The target is a DUF4893 domain-containing protein from Alphaproteobacteria. The site in question combines a strand surface, bearing both polar and hydrophobic side chains, with a largely hydrophobic loop beside it.

Target sequence: MNLIKFYLALFIISLSLSKLAFATEDFLDYKLDIIVNTDNDISKKNVAEDEIIKGTLFGKIKNTSYKAFKETTLECDLLGRSYKGRGFSCGFAVVEDLNGLCYFNNSNSKDILITSWKCSTTAGLDGDAYCKGKLSIIQGFGKFAGVLGFGEIEMPLAKTLISNKQSYPMRLTMKIKYPSNIKKN

The starting binder is a 64-residue minibinder with this sequence: IEYNANAPSDPAALARLERRIDRAIHEQLGPGASISDFDYVFIDRDGDVYLIDEKGRVFVIPAQ

This is the structural model for those sequences.
């Protein structure tokens, strides 16, 4: 084998050894502006100096530029605890370490996403507390069947947010991969 | 590490899957990398495994 064939073989072997590939571009980006409220569906239980929080976060997606999320609402479990502002965090955040499941549903009731979500309090540049965290798709149904996805969530945690009837903006970014509908045999 | 609904529910099967993933990560990303570096492990319908790290980078291990 001459040197040229040897180097070509090494190059081909190097290319074929790459089993782990970047797949980020297989995911479509979604930036969702959501109006959320608790509709007074929050219960709090004092445990020593803390509170246990349980309830529901209701949301409506405002931007309709994405056909996938047209007329979509979400309903998220709220489960977590509050330190009642015992830390020196900005804004004396009332609620920290929230988590649960979210259900995204449209008016047709067949297109459903089930996600996990979690967030923790962080201070914003405006001096208010925000709950920032992550979201991942557990399972989809209907047009979301077989999707994979993950995202980031941010919502205000002003001291009255989750115990208030008022609506607040939530930002959700998601990256979603749809399954291939075409199989080669 | 968070999985989607397609991950094995049997602990022994999950452990076997995680060892396969760790081997692929070690081989491609080096001896310092492991499955614990990833936030999400998703299995698609065809058995391909998608790994997402804390920076949102997505890697795929094709089905066997």
């Amino acid at each position: 084998m001459n040197l040229i064939k040897f180097y070509l073989a090494l190059f081909i072997i190097s290319l074929s050894l790459s089993k782990l590939a970047f797949a980020t571009e297989d995911f479509l980006d979604y930036k969702l502006d959501i109006i959320v409220n608790t509709d007074n569906d929050i219960s709090k239980k004092n445990v020593a100096e803390d509170e246990i929080i349980k309830g529901t976060l209701f949301g409506k997606i405002k931007n309709t530029s994405y056909k996938a999320f047209k007329e979509t609402t979400l309903e998220c479990d709220l489960l977590g605890r509050s330190y009642k502002g015992r830390g020196f965090s900005c804004g004396f955040a009332v609620v920290e370490d929230l988590n649960g499941l979210c259900y995204f549903n449209n008016s047709n009731s067949k297109d459903i996403l089930i996600t996990s979500w979690k967030c923790s309090t962080t201070a914003g540049l405006d001096g208010d507390a925000y709950c920032k965290g992550k979201l991942s798709i557990i399972q989809g149904f209907g047009k979301f069947a077989g999707v994979l996805g993950f995202g980031e969530i941010e919502m205000p945690l002003a001291k009255t947010l989750i115990s208030n009837k008022q609506s607040y903006p939530m930002r959700l970014t998601m990256k979603i991969k749809y399954p291939s509908n075409i199989k080669k045999n | 590490i968070e999985y989607n609904a397609n991950a094995p529910s049997d602990p022994a099967a999950l452990a076997r899957l995680e060892r396969r993933i760790d081997r692929a990560i070690h081989e491609q990303l080096g001896p310092g990398a492991s499955i614990s570096d990833f936030d999400y492990v998703f299995i698609d319908r065809d058995g391909d495994v998608y790994l997402i790290d804390e920076k949102g980078r997505v890697f795929v291990i094709p089905a066997q």

Every structure and outcome here is computed, not measured, with effects on binding inferred from models of the complex. Each round mutates the best design so far, the baseline, and is compared with it.

What does Y40L, in the binder's first strand, do? It is predicted to be strongly deleterious and is dropped. Y40 lies against the target's S136 and F150, whereas the leucine variant cannot be placed reliably on the target. Hydrophobicity alone seems a poor substitute for a flat ring here.

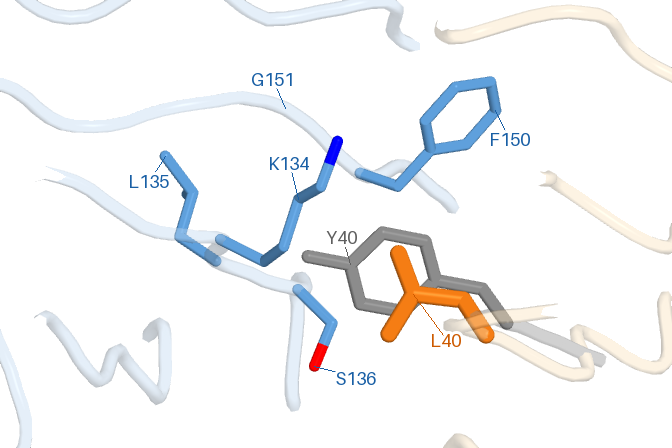
Y40L near target S136 and F150, with the old side chain gray, the new one orange and target residues blue. These views use one predicted model apiece and draw its polar contacts as dashes; a bond that most other predictions lack is treated as absent in the text.

How does R57I, in the third strand, fare? Predicted binding diminishes sharply, so R57 stays. The arginine only grazes target T24, yet with isoleucine no convincing complex forms in the model. That faint contact does not explain so large a loss.

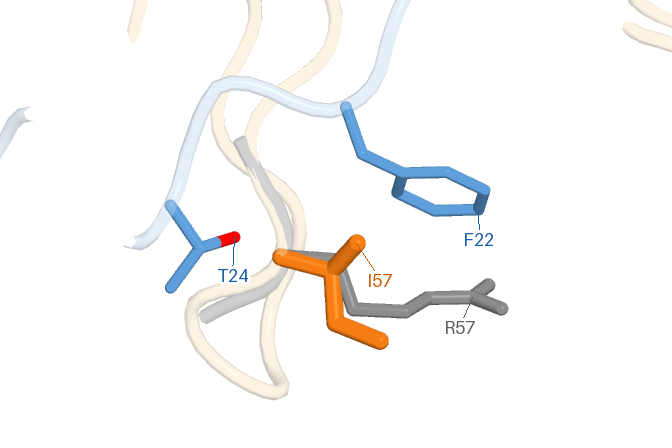
R57I laid onto the earlier pose, beside target F22 and T24.

What follows from Y40D? The mutation is predicted to destabilize the complex severely and is discarded. The packing on target S136 and F150 again gives way to an uncertain placement. Aspartate is short and charged, and probably covers the face of F150 poorly.

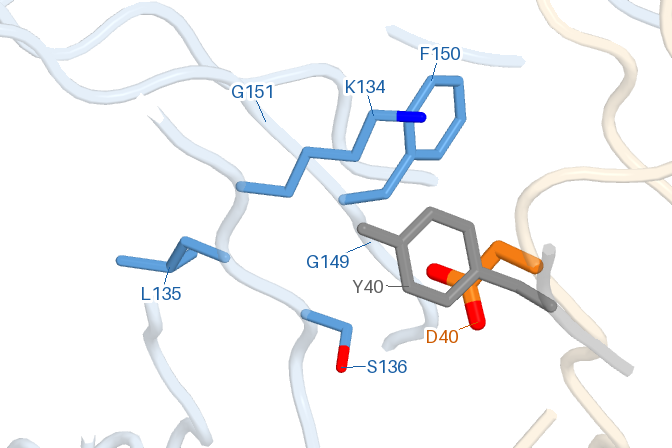
Y40D laid onto the earlier pose, near target S136 and F150.

What is the effect of V60P, in the third strand? It is predicted to be deleterious and is not kept. V60 makes a backbone hydrogen bond with target A21 and packs on A21 and A23. Proline, which has no amide hydrogen to donate, loses that bond and rests on target T24 instead. The binder shifts, and its R45 gains bonds to the backbone of target I138 and V147. Meanwhile binder E2 lets go of target S116 and S136, and binder A5 loses its backbone bond with target I138.

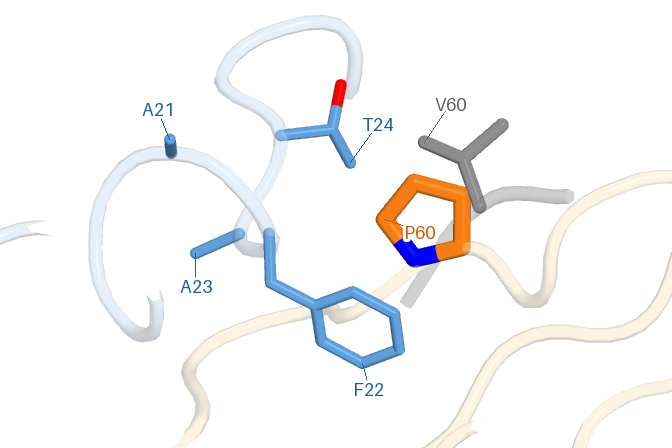
V60P alongside target A21, A23 and T24.

What about V60K at the same position? This is predicted to boost binding and becomes the baseline. Lysine gives up valine's packing but keeps the backbone bond with target A21. Elsewhere, binder D44 gains a salt bridge with target K177, and binder R57 settles against target F22. The benefit may be indirect, since the lysine side chain has no steady partner of its own.

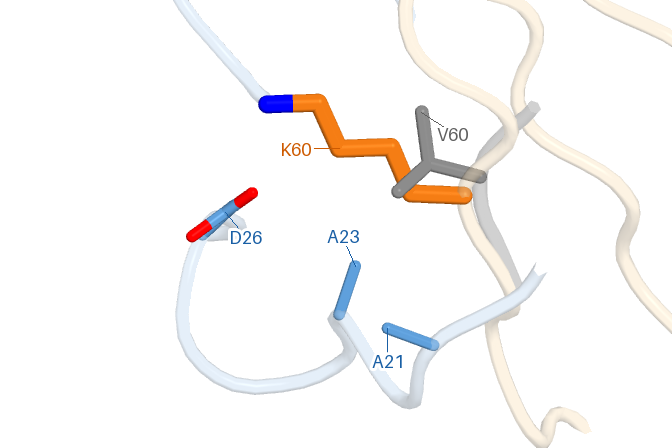
V60K near target A21, A23 and D26.

Where does Y40H lead? It is predicted to diminish binding, so the baseline stands. Histidine keeps a ring against target F150 and hydrogen-bonds to S136, but the binder's neighboring F42 stops packing on S136. The loss is milder than with leucine or aspartate, consistent with a preference for a ring.

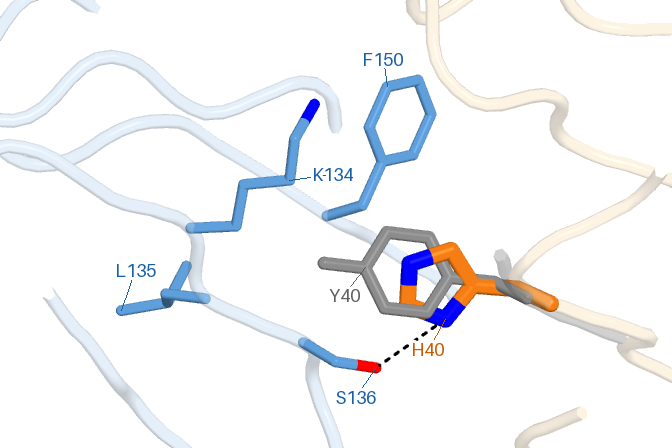
Y40H beside target S136 and F150.

What happens with E2Q in the N-terminal loop, A24Q in the first helix and G56S in the third strand? Together they are predicted to be deleterious and are set aside. E2's hydrogen bonds to target S116 and S136 fade to a light touch with Q2, and Q24 loses alanine's faint contact with target K19 and L20. S56 packs on target F150, which glycine only skimmed, and binder Y40 gains a bond to the backbone of target L135. The lost bonds may outweigh these gains, but no mutation can be singled out.

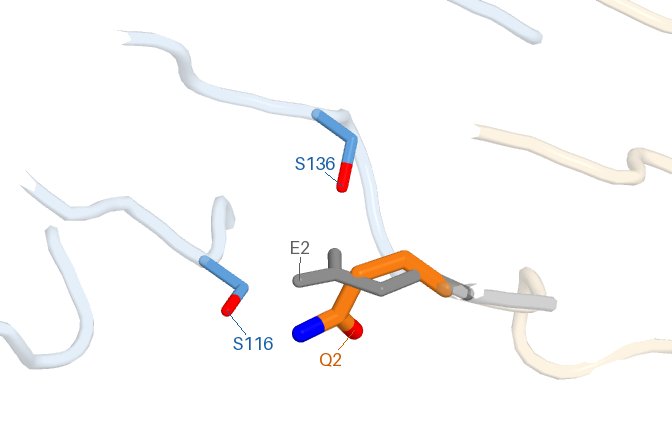
E2Q next to target S116 and S136.

How does the complex respond to F42Y, in the first strand? It is predicted to be greatly destabilized, and the mutation is rejected. F42 packs on target S136, L148, G149 and F150. Tyrosine reaches the backbone of I137 with a hydrogen bond but leaves L148, while binder E2 and A5 lose their bonds to the target. Although binder V58 gains contacts, the added hydroxyl may make the ring too long to fit without unseating the N-terminal loop.

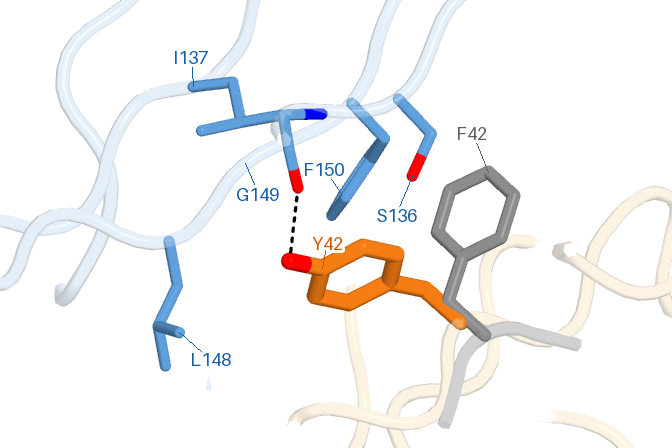
F42Y among target S136, I137, L148 and F150, with the old binder laid onto the new pose.

What does N4D do in the N-terminal loop? A large fall in binding is predicted, so N4 remains. Asparagine packs on target I138, whereas aspartate merely brushes L148. Binder A5 also loses its backbone bond with I138 and its packing on I138 and Q139, which a new bond from binder Y50 to target D26 does not offset. N4 may help seat the loop on this strand.

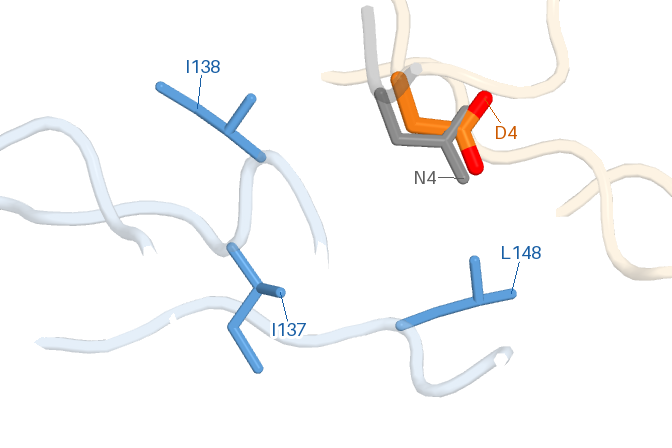
N4D near target I137, I138 and L148.

What comes of combining E2N and N4I with F59L, in the third strand? The set is predicted to be highly deleterious and goes no further. N2 loses the bonds to target S116 and S136, I4 leaves target I138, and binder A5 detaches again. L59 packs on target L20 and F22 just as phenylalanine does. Despite a few new contacts elsewhere, the displaced loop is the likelier cause, though the mutations are not separated.

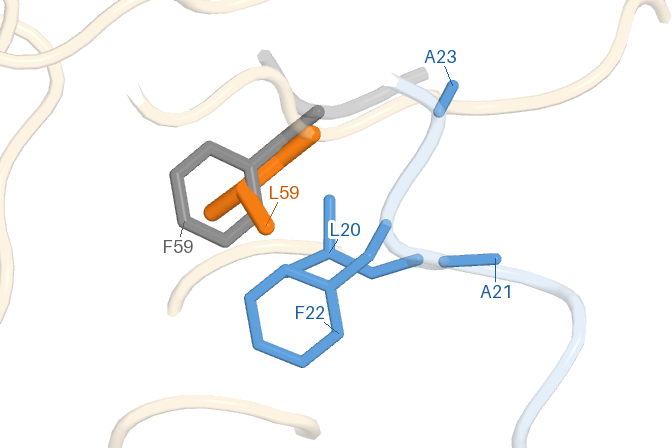
F59L against target L20 and F22.

How do the loop mutations G32D and A33R fare with the reversion K60V? They are predicted to diminish binding, leaving the baseline unchanged. Positions 32 and 33 have no lasting target contact before or after. V60 keeps the backbone bond with target A21 and packs on A23, but the salt bridge from binder D44 to target K177 disappears, as does the packing of binder I61 on target L20. This fits the earlier advantage of lysine, although the loop mutations could contribute.

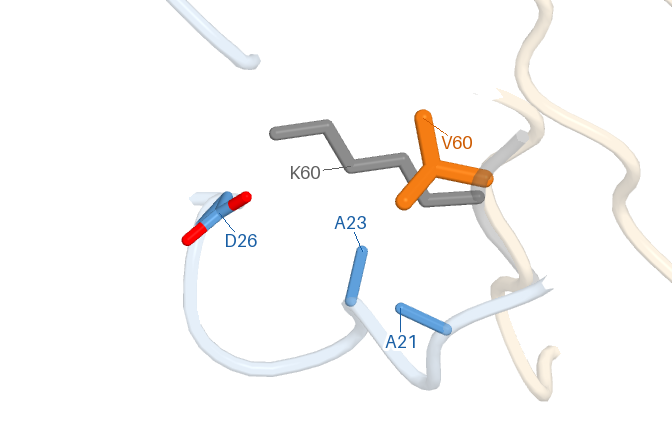
K60V near target A21, A23 and D26.

What is the result of F42S, K60L and I61Q? They are predicted to destabilize the complex drastically and are abandoned. No dependable binding arrangement remains to replace F42's broad packing, K60's backbone bond with target A21 and I61's contact with target L20. Serine may be too small to span position 42's surface, and glutamine too polar for L20, but their shares are unknown.

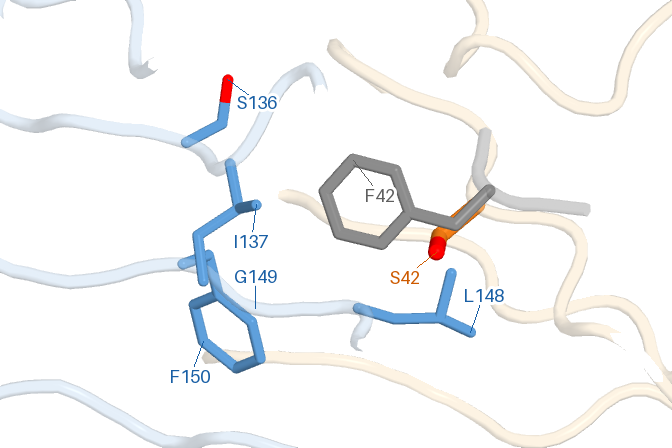
F42S laid onto the earlier pose, near target S136, L148 and F150.

What do E2Q, Y40H and F42Q do together? They are predicted to be beneficial and form the new baseline. Q2 keeps the hydrogen bond to target S116 and packs on S116 and S136, while H40 bonds to S136 and still covers F150. Q42 gives up phenylalanine's contact with F150 but packs on L148 and G149, and it hydrogen-bonds to S136 and the backbone of I137 and G149. Its flexible amide, both donor and acceptor, plausibly suits these exposed polar groups. Y40H loses alone and E2Q loses in other company, so context appears to matter, and the credit belongs to the combination.

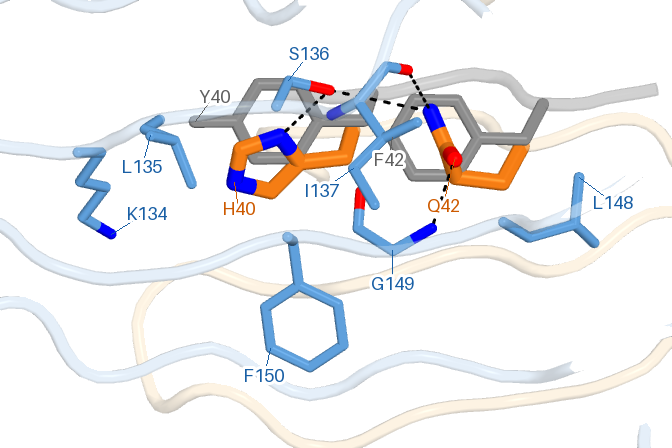
F42Q and Y40H near target S136, I137, G149 and F150.

What changes with A24Q, G56S and F59Y? The predicted effect is neutral, and the baseline holds. Position 24 trades a glancing contact with target L20 for one with K19. S56 adds packing on target F150, and Y59 lies on target L20 and F22 as F59 does, with no new bond from its hydroxyl.

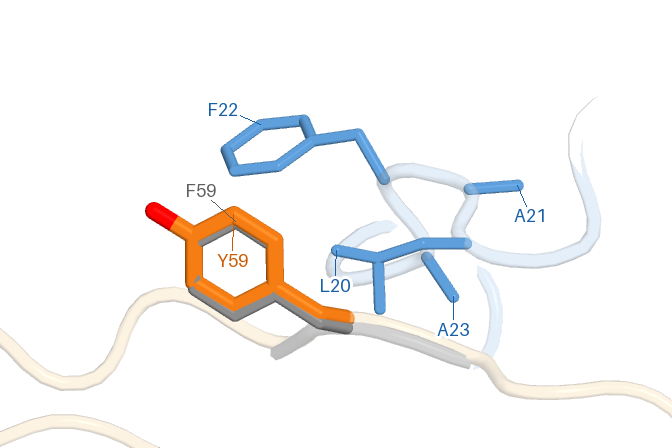
F59Y beside target L20 and F22.

What if G56S and F59Y are joined by I1P at the N-terminus? This set is predicted to stabilize the complex and is carried forward. S56 packs on target F150 and now also hydrogen-bonds to target E152, which glycine has no side chain to do. Y59 preserves the packing on target L20 and F22. Neither isoleucine nor proline at position 1 steadily contacts the target. The serine bond could help, but contacts do not explain why it appears only now, and no mutation is isolated.

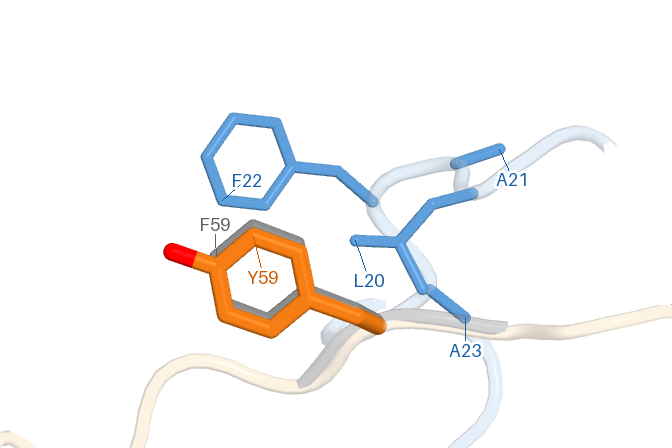
F59Y against target L20 and F22.

What does A24Q do alone? It is predicted to be neutral and is not adopted. Alanine's slight touch on target L20 vanishes with glutamine, while binder R45 picks up packing on target G146. This helix position seems peripheral to the interface.

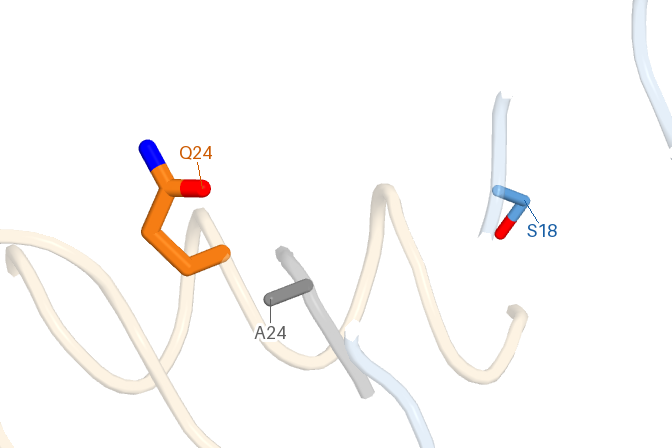
A24Q near target S18.

The best design overall carries I1P, E2Q, Y40H, F42Q, G56S, F59Y and V60K. Its modelled interface is confident, and it is predicted to bind far better than the starting design.

Final sequence: PQYNANAPSDPAALARLERRIDRAIHEQLGPGASISDFDHVQIDRDGDVYLIDEKSRVYKIPAQ

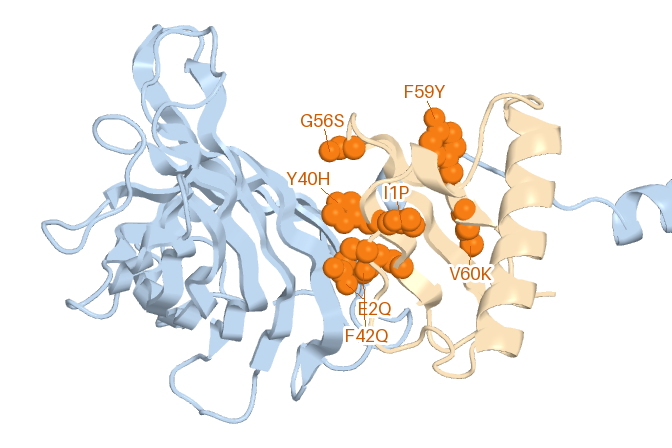
The final complex, with the target pale blue, the binder pale orange and side chains that differ from the start as orange spheres.

For this target, the predictions favor a binder anchored by backbone hydrogen bonds, from binder positions 58 and 60 to target A23 and A21, and from binder A5 to target I138, with N4 packed alongside. Hydrophobic side chains at binder positions 29, 50, 52, 58, 59 and 61 cover target L20, F22, F27, L148 and F150. Position 40 favors a ring against target F150. The best modelled arrangement combines histidine there with glutamines at 2 and 42, meeting target S116, S136 and the nearby backbone, and a serine at 56 that reaches target E152. Binder aspartates at 39 and 44 pair with target K134 and K177, and lysine is preferred at 60.

The predictions disfavor leucine or aspartate at 40, tyrosine at 42, isoleucine at 57, proline at 60 and aspartate at 4. More broadly, they argue against mutations that pull the binder's N-terminal loop off target I138, even when new contacts appear elsewhere.